# A nanobody against a Planctomycetaceae oxidoreductase molybdopterin-binding domain-containing protein

The target: MMTKLEITWKNYDSKILDHNQLTQLPADFHISDISKMISGRQGSGLKFRRLLESLKPDGTAIEKISLQASHDKFEKSIQWQLIPEEAVLVYEINGEEIPVEQGGPCRLYVPGTVVCGLAELDNCVNVKHLDRIDVELATV

The starting nanobody, numbered sequentially along its chain: QVQLVETGGGLVQPGGSLRLSCTASGFTFSLFHVTWYRQAPGKQRELVAVINSFNGSTNYTDSVRGRFTISRDNTKNMVYLQMNSLKPEDTAVYYCNVPFNDSWGQGTQVTVSS

In silico complex, binder last:
């Protein structure tokens, strides 16, 4: 199964990014060593805030996002301002697309979060099987 | 490597027209909105026109609205700025850029004088 990440911007059509498009994003989007995030495995990730801020339809601010794993029917919404600059979207492990059994197509890692359910920004945002992000832009 | 190259500037009389081109390479052009900026001597760089990455919607600074038209061709990785009814106050170096790129090209000089 090919990696696909769908990003939907309110009032716009979706953008679907496959593995090839993720790898071809400019070099300064990428983090080449994710080993501390996934049990010492080598892999590739994207600076999450830079990714979404760069893909915006225009200069309108992002207000809130919904992280979704269709595989698990999982969804977590969170205010954009709470996502730290250190958040990483992981799209590759050991040089390969992430198989479903290892949490593919993508995984979001936010370092230093507490146990899920205990805070507004908590480990619930560390979504496995992430395949869809819904983005709510600020009202003008 | 990310590169945006501006061309099409020149010397033109007031009321004349020019068409600027912006050629992009090193990234997936169609994913990002593109903005034309300009910088007159001794002034800060200012936004001129923006073209959306989804539906091609455009927006313009007030001083150029109705005179300038921004357009894009994703198959050629190009953005254009058609400048009509040019005025001396449009004299500047014109640049194009995308949201993630912190570097500026050399730009293209537009000079409007009689």
């Amino acid at each position: 199964m090919m990696t696909k990440l769908e990003i939907t911007w309110k009032n716009y059509d979706s953008k679907i990014l496959d593995h090839n498009q993720l790898t071809q994003l400019p070099a300064d989007f990428h983090i080449s060593d994710i080993s501390k995030m996934i049990s010492g495995r080598q892999g590739s990730g994207l600076k999450f805030r830079r990714l979404l801020e760069s893909l915006k339809p225009d200069g309108t601010a992002i207000e809130k996002i919904s992280l979704q794993a269709s595989h698990d029917k999982f969804e977590k919404s969170i205010q954009w301002q709470l996502i730290p600059e250190e958040a990483v979207l992981v799209y590759e492990i050991n040089g390969e697309e992430i198989p479903v059994e290892q949490g593919g197509p993508c995984r979001l890692y936010v370092p230093g979060t507490v146990v899920c359910g205990l805070a507004e920004l908590d480990n619930c945002v560390n979504v496995k099987h992430l395949d869809r992000i819904d983005v709510e832009l600020a009202t003008v | 490597q990310v590169q945006l190259v501006e061309t099409g500037g020149g010397l033109v009389q007031p009321g004349g027209s020019l068409r600027l081109s912006c050629t992009a390479s090193g990234f997936t052009f169609s994913l990002f909105h593109v903005t034309w900026y300009r910088q007159a001597p001794g002034k800060q760089r200012e936004l001129v026109a923006v073209i959306n990455s989804f539906n091609g919607s455009t927006n313009y600074t007030d001083s150029v609205r109705g005179r300038f038209t921004i357009s894009r061709d994703n198959t050629k990785n190009m953005v254009y700025l058609q400048m009509n009814s040019l005025k001396p106050e449009d004299t500047a170096v014109y640049y194009c850029n995308v949201p993630f790129n912190d570097s500026w090209g050399q730009g293209t000089q537009v000079t409007v004088s009689s």

Every structure and outcome here came from computational prediction, and none was measured at the bench.

## The CDR loops and their target partners

We began with arginine in place of Pro99, in the binder's CDR3, and the modelled interaction got weaker. Proline had rested against Ser54 on a target helix, whereas the arginine variant could not be placed reliably. A long, charged side chain may have been a poor substitute for that compact ring.

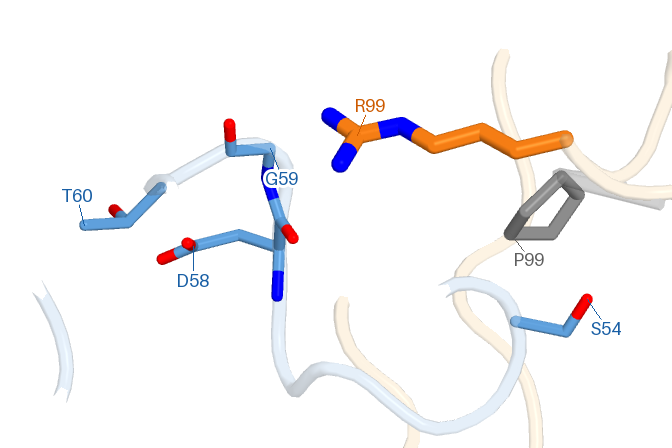
Arginine (orange) in place of Pro99 (gray), overlaid on the earlier pose, with target Ser54, Asp58, Gly59 and Thr60 in blue. In every panel, a dashed line is a polar contact in that particular model; the description keeps to bonds found in a majority of the models.

Next came histidine in place of Phe32, in CDR1, which weakened the predicted interaction. The phenyl ring had lain among target Leu25, Phe29, Ser54 and Leu55, and with histidine the docking became uncertain. That largely greasy patch probably suited a nonpolar ring better.

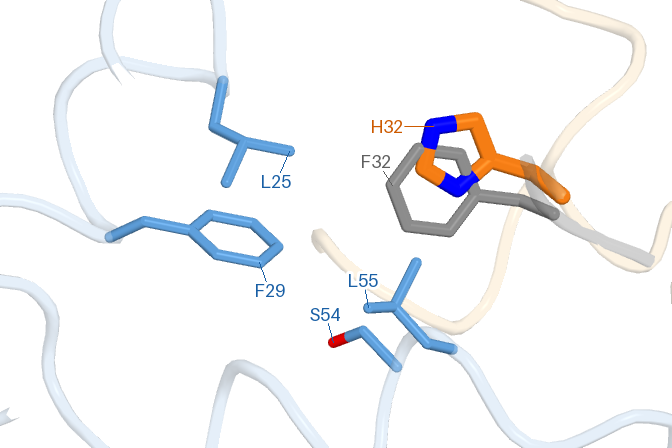
Histidine in place of Phe32, overlaid on the earlier pose, with target Leu25, Phe29, Ser54 and Leu55.

With tyrosine in place of Asn52, in CDR2, the modelled interaction also got weaker. Asparagine had only grazed target Tyr12 and Pro57. You might expect a larger residue to close that gap, but no dependable arrangement emerged, so perhaps the ring lacked room.

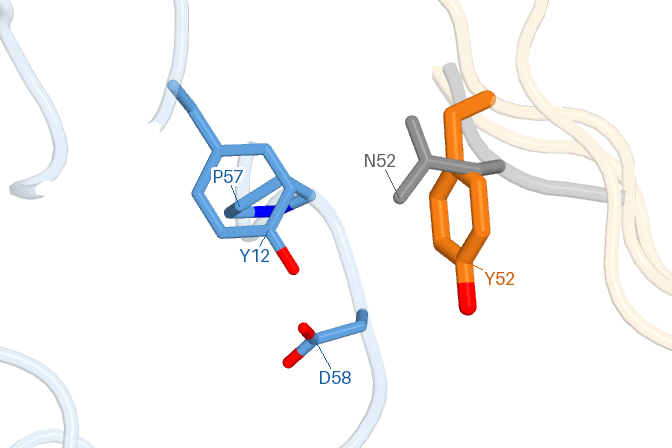
Tyrosine in place of Asn52, near target Tyr12, Pro57 and Asp58.

Back in CDR3, histidine in place of Pro99 gave a weaker modelled interaction. Where proline had met target Ser54, there was now no trustworthy geometry to inspect. Since arginine had fared likewise, proline's small size or its restraint on the backbone may have mattered.

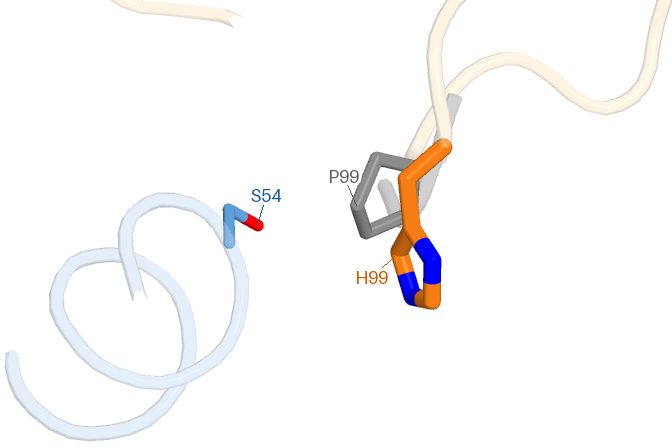
Histidine in place of Pro99, beside target Ser54.

The next step put serine in place of the binder's Phe54, and the predicted interaction weakened. This CDR2 ring had touched target Trp9, Tyr12, Asp13, Lys15 and Pro57, a surface built mostly from strands. Serine could cover little of it, which plausibly explains why the variant found no settled position.

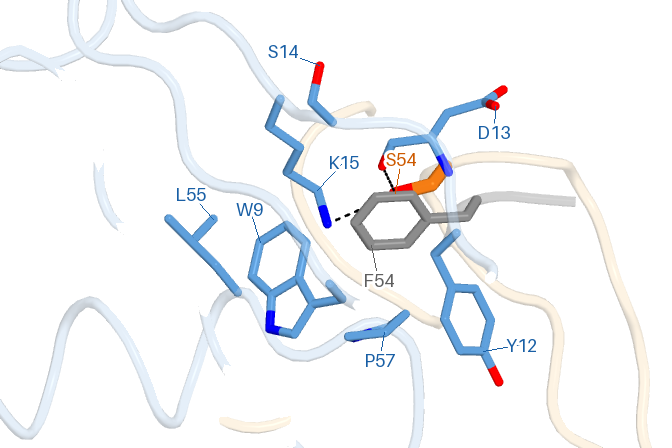
Serine in place of binder Phe54, with target Trp9, Tyr12, Asp13, Lys15 and Pro57.

Leucine in place of Phe100, in CDR3, made the modelled interaction weaker. Phenylalanine had contacted target Pro26, Phe29 and Ser54, while its backbone hydrogen-bonded to target Arg50. The leucine variant's placement was unclear, suggesting that hydrophobicity alone could not stand in for a broad, flat ring.

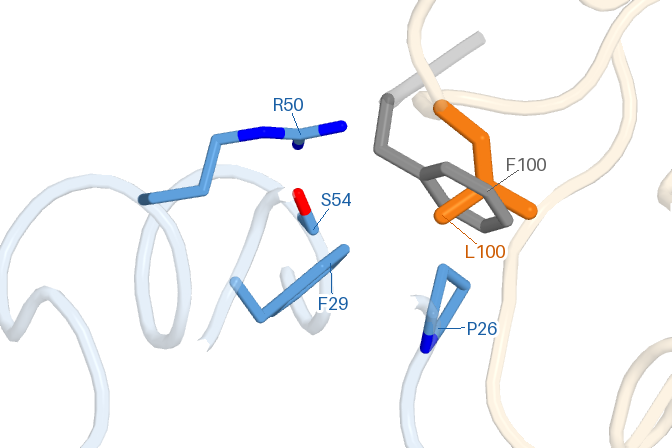
Leucine in place of Phe100, with target Pro26, Phe29, Arg50 and Ser54.

When lysine went in place of Ser53, in CDR2, the predicted interaction lost strength. Serine's backbone had formed a hydrogen bond to target Lys15. Bringing another positive charge near that lysine may have been unfavorable, although the new complex was too uncertain to show this.

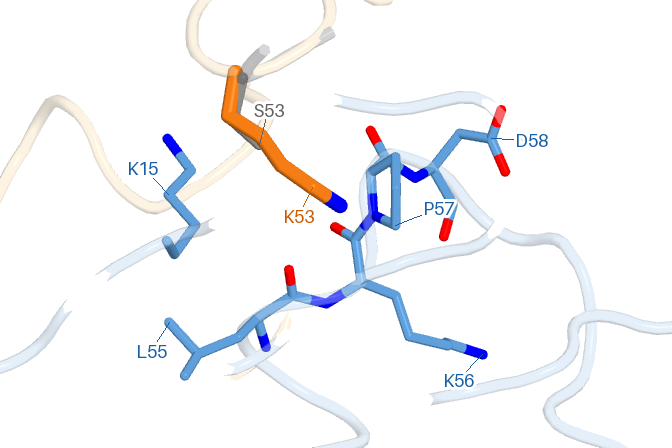
Lysine in place of Ser53, overlaid on the earlier pose, near target Lys15, Leu55 and Lys56.

## CDR1 and the target surface around Gln21

Tyrosine in place of Leu31 weakened the modelled interaction. This CDR1 leucine had nestled against target Leu17 and Leu55, and tyrosine left the binder without a clear docking position. Its longer, hydroxyl-tipped side chain probably fitted those leucines less well. The working design was still the starting sequence.

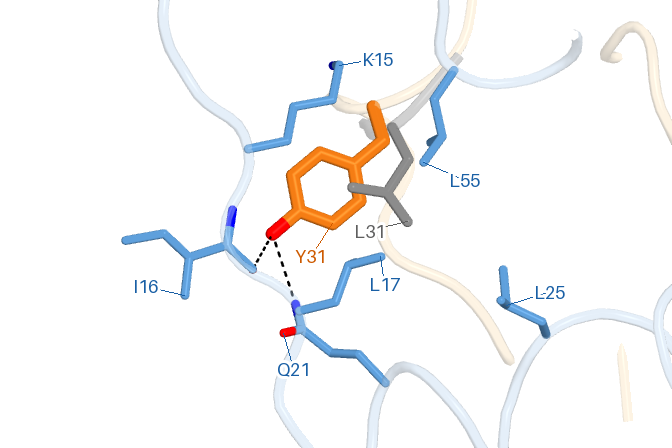
Tyrosine in place of Leu31, with target Lys15, Leu17, Gln21 and Leu55.

With proline in place of Thr28, also in CDR1, the modelled interaction got much stronger. Threonine had merely brushed target Gln24, but proline sat against Gln21, Gln24 and Leu25. The binder's Leu31 also gained contact with target Lys15 and Gln21, while its Phe32 lost touch with target Phe29.

Proline offers a nonpolar ring and restricts the backbone, so it may have both filled this spot and steadied the loop. This variant became the working design.

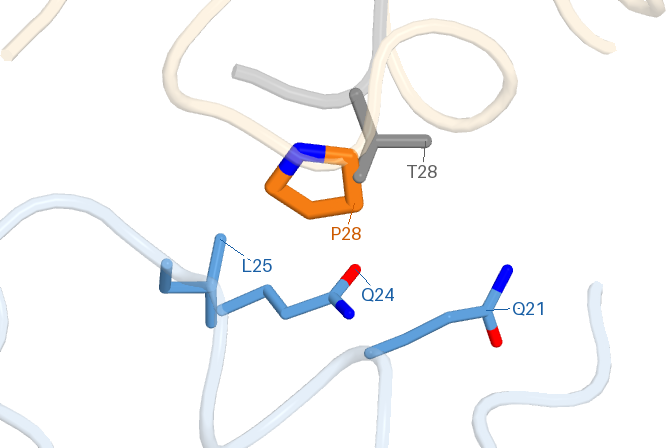
Proline in place of Thr28, beside target Gln21, Gln24 and Leu25.

On that background, asparagine in place of Leu31 made the predicted interaction much weaker. Leucine had reached target Lys15, Leu17, Gln21 and Leu55. Asparagine kept Leu17 and hydrogen-bonded to Gln21, but gave up the others. Elsewhere, binder His33 and Val50 gained contact with target Asp58, and binder Phe100 with target Ser54. Apparently none of this repaid the loss of leucine's nonpolar packing.

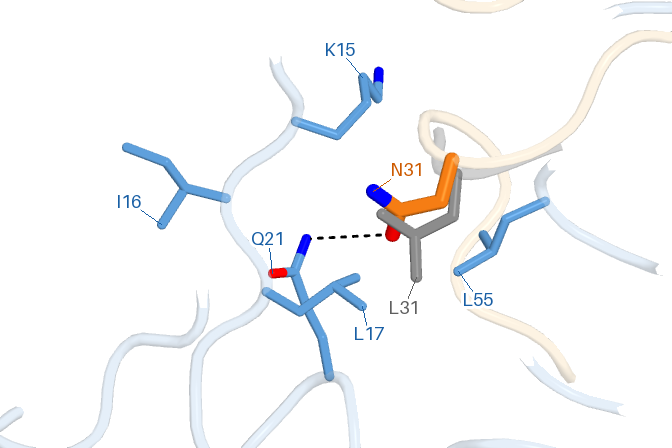
Asparagine in place of Leu31, with target Lys15, Leu17, Gln21 and Leu55.

## Contact residues and their neighbors in the loops

Histidine in place of Ser53, in CDR2, left the modelled interaction essentially unchanged. The backbone hydrogen bond to target Lys15 survived, and histidine added one to the backbone of target Leu55. A new hydrogen bond often just replaces one made with water, which could explain the lack of benefit. The working design kept serine.

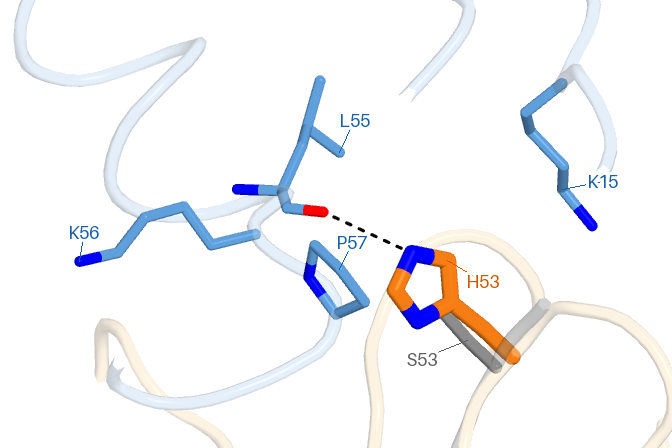
Histidine in place of Ser53, near target Lys15, Leu55, Lys56 and Pro57.

Then came leucine in place of the binder's Phe29, in CDR1, and the predicted interaction got weaker. Neither residue touched the target consistently. Yet binder Pro28 lost target Gln21 and Leu25, and binder Leu31 lost target Lys15, even as binder Phe32 regained the target's Phe29. The replaced ring may have supported the loop from within.

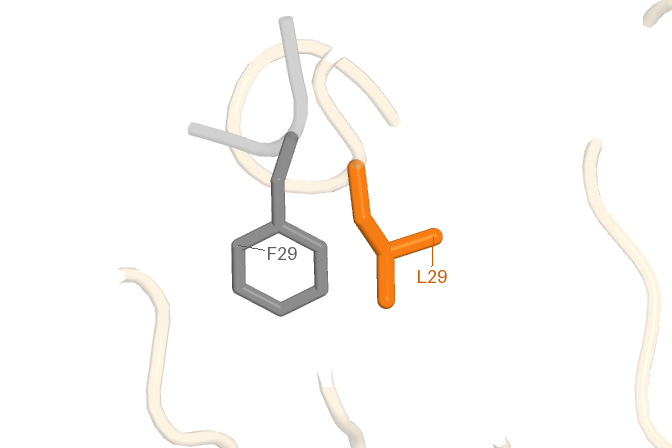
Leucine in place of binder Phe29, with no target residue close enough to draw.

Isoleucine in place of Phe27 weakened the modelled interaction sharply. This CDR1 phenylalanine had leaned on target Pro26, and the isoleucine variant yielded no reliable complex. Aromatic faces pair well with proline rings, so a branched side chain may have lost that fit or altered the loop's shape.

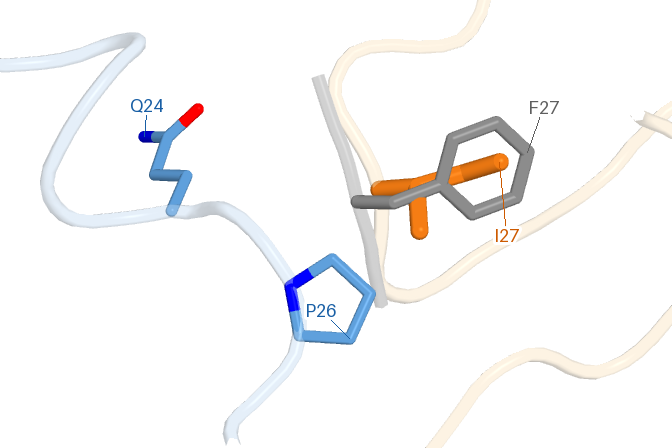
Isoleucine in place of Phe27, near target Gln24 and Pro26.

Serine in place of Asn101, in CDR3, strengthened the modelled interaction, and it joined Pro28 in the working design. Neither side chain made lasting contact with the target. Elsewhere, binder Phe32 regained target Phe29, and binder His33 and Val50 met target Asp58.

Each of those gains had also appeared in a variant predicted to be weaker, so the contacts alone did not explain the result. The smaller residue may have let CDR3 settle more comfortably.

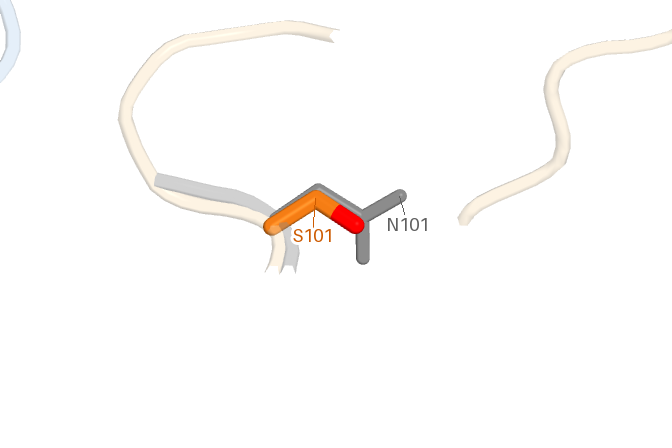
Serine in place of Asn101, with no target residue within drawing distance.

Leucine in place of Phe100 returned on this new background, and the predicted interaction became much weaker. Leucine preserved the backbone hydrogen bond to target Arg50 and the contact with target Phe29, but no longer reached Pro26. Binder Phe32 also parted from target Phe29. Together with the earlier step, this suggested that the aromatic ring was needed to span the patch.

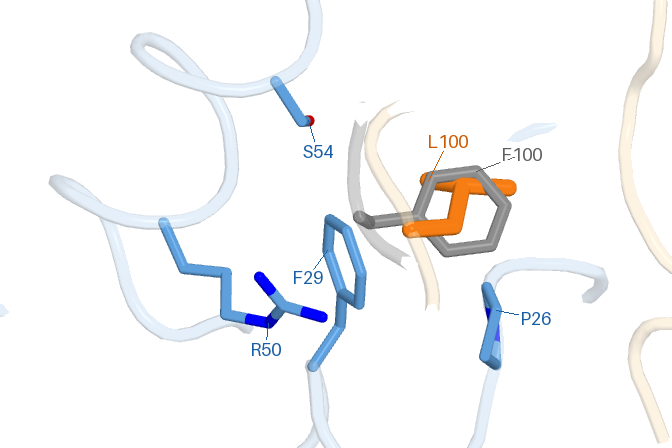
Leucine in place of Phe100, among target Pro26, Phe29, Arg50 and Ser54.

With histidine in place of Asn52, in CDR2, the modelled interaction got weaker. In the working design, asparagine hydrogen-bonded to the backbone of target Asp58, whereas histidine simply lay against that residue. Both histidine and tyrosine had now fallen short, consistent with a preference for a small polar side chain.

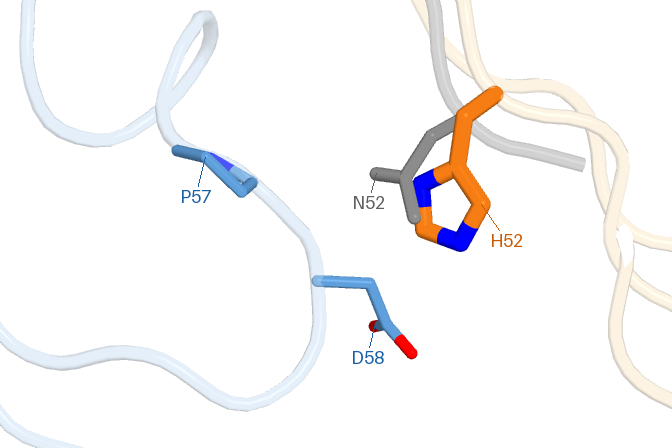
Histidine in place of Asn52, beside target Pro57 and Asp58.

Aspartate in place of Leu31, in CDR1, greatly weakened the predicted interaction. Leucine had been touching target Leu17, Gln21 and Leu55, and the aspartate variant could not be positioned with any assurance. Burying a charge against leucines is costly. With tyrosine and asparagine also disfavored, this site appeared to want a medium-sized hydrophobic residue.

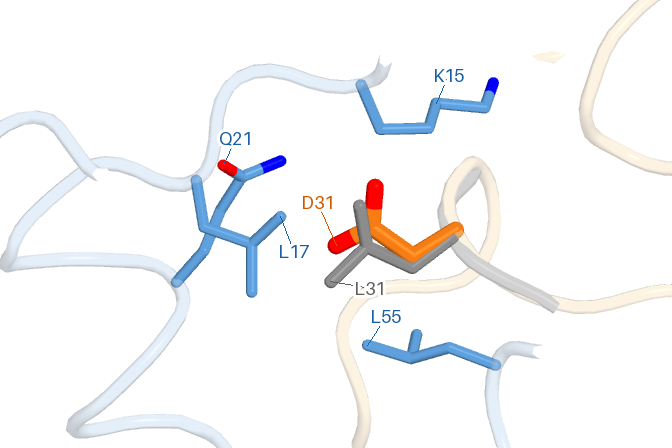
Aspartate in place of Leu31, overlaid on the earlier pose, with target Lys15, Leu17, Gln21 and Leu55.

## The whole interface

The best design overall carried proline in place of Thr28 and serine in place of Asn101. Its modelled interaction was much stronger than the starting nanobody's, though the interface was predicted with only moderate confidence.

Its sequence: QVQLVETGGGLVQPGGSLRLSCTASGFPFSLFHVTWYRQAPGKQRELVAVINSFNGSTNYTDSVRGRFTISRDNTKNMVYLQMNSLKPEDTAVYYCNVPFSDSWGQGTQVTVSS

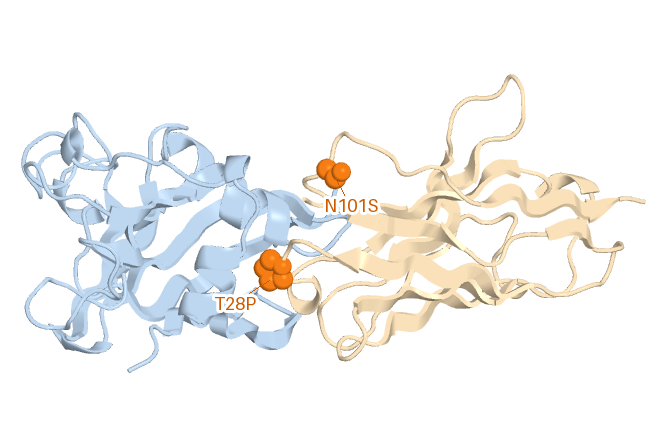
The final complex, with the target in pale blue, the binder in pale orange and the replacements Pro28 and Ser101 as orange spheres.

So what did this target want from a binder? In CDR1, the predictions favored a nonpolar face: aromatic Phe27 on target Pro26, rigid Pro28 against target Gln21, Gln24 and Leu25, aliphatic Leu31 by target Leu17 and Leu55, and Phe32 in the patch around target Leu25 and Phe29.

In CDR2, they favored the broad ring of Phe54 near target Trp9 and Tyr12, and compact, polar Asn52 at target Asp58. Either serine or histidine at binder position 53 kept the backbone bond to target Lys15. In CDR3, they favored Pro99, aromatic Phe100 across target Pro26 and Phe29, and small Ser101 next to it.

The predictions argued against trading the binder's phenylalanines for smaller or more polar residues, even at position 29, which made no steady contact itself. They also disfavored polar, charged or bulky side chains at binder position 31, rings at 52, lysine at 53, and arginine or histidine at 99. Overall, they rewarded closely fitting nonpolar surfaces more than added hydrogen bonds.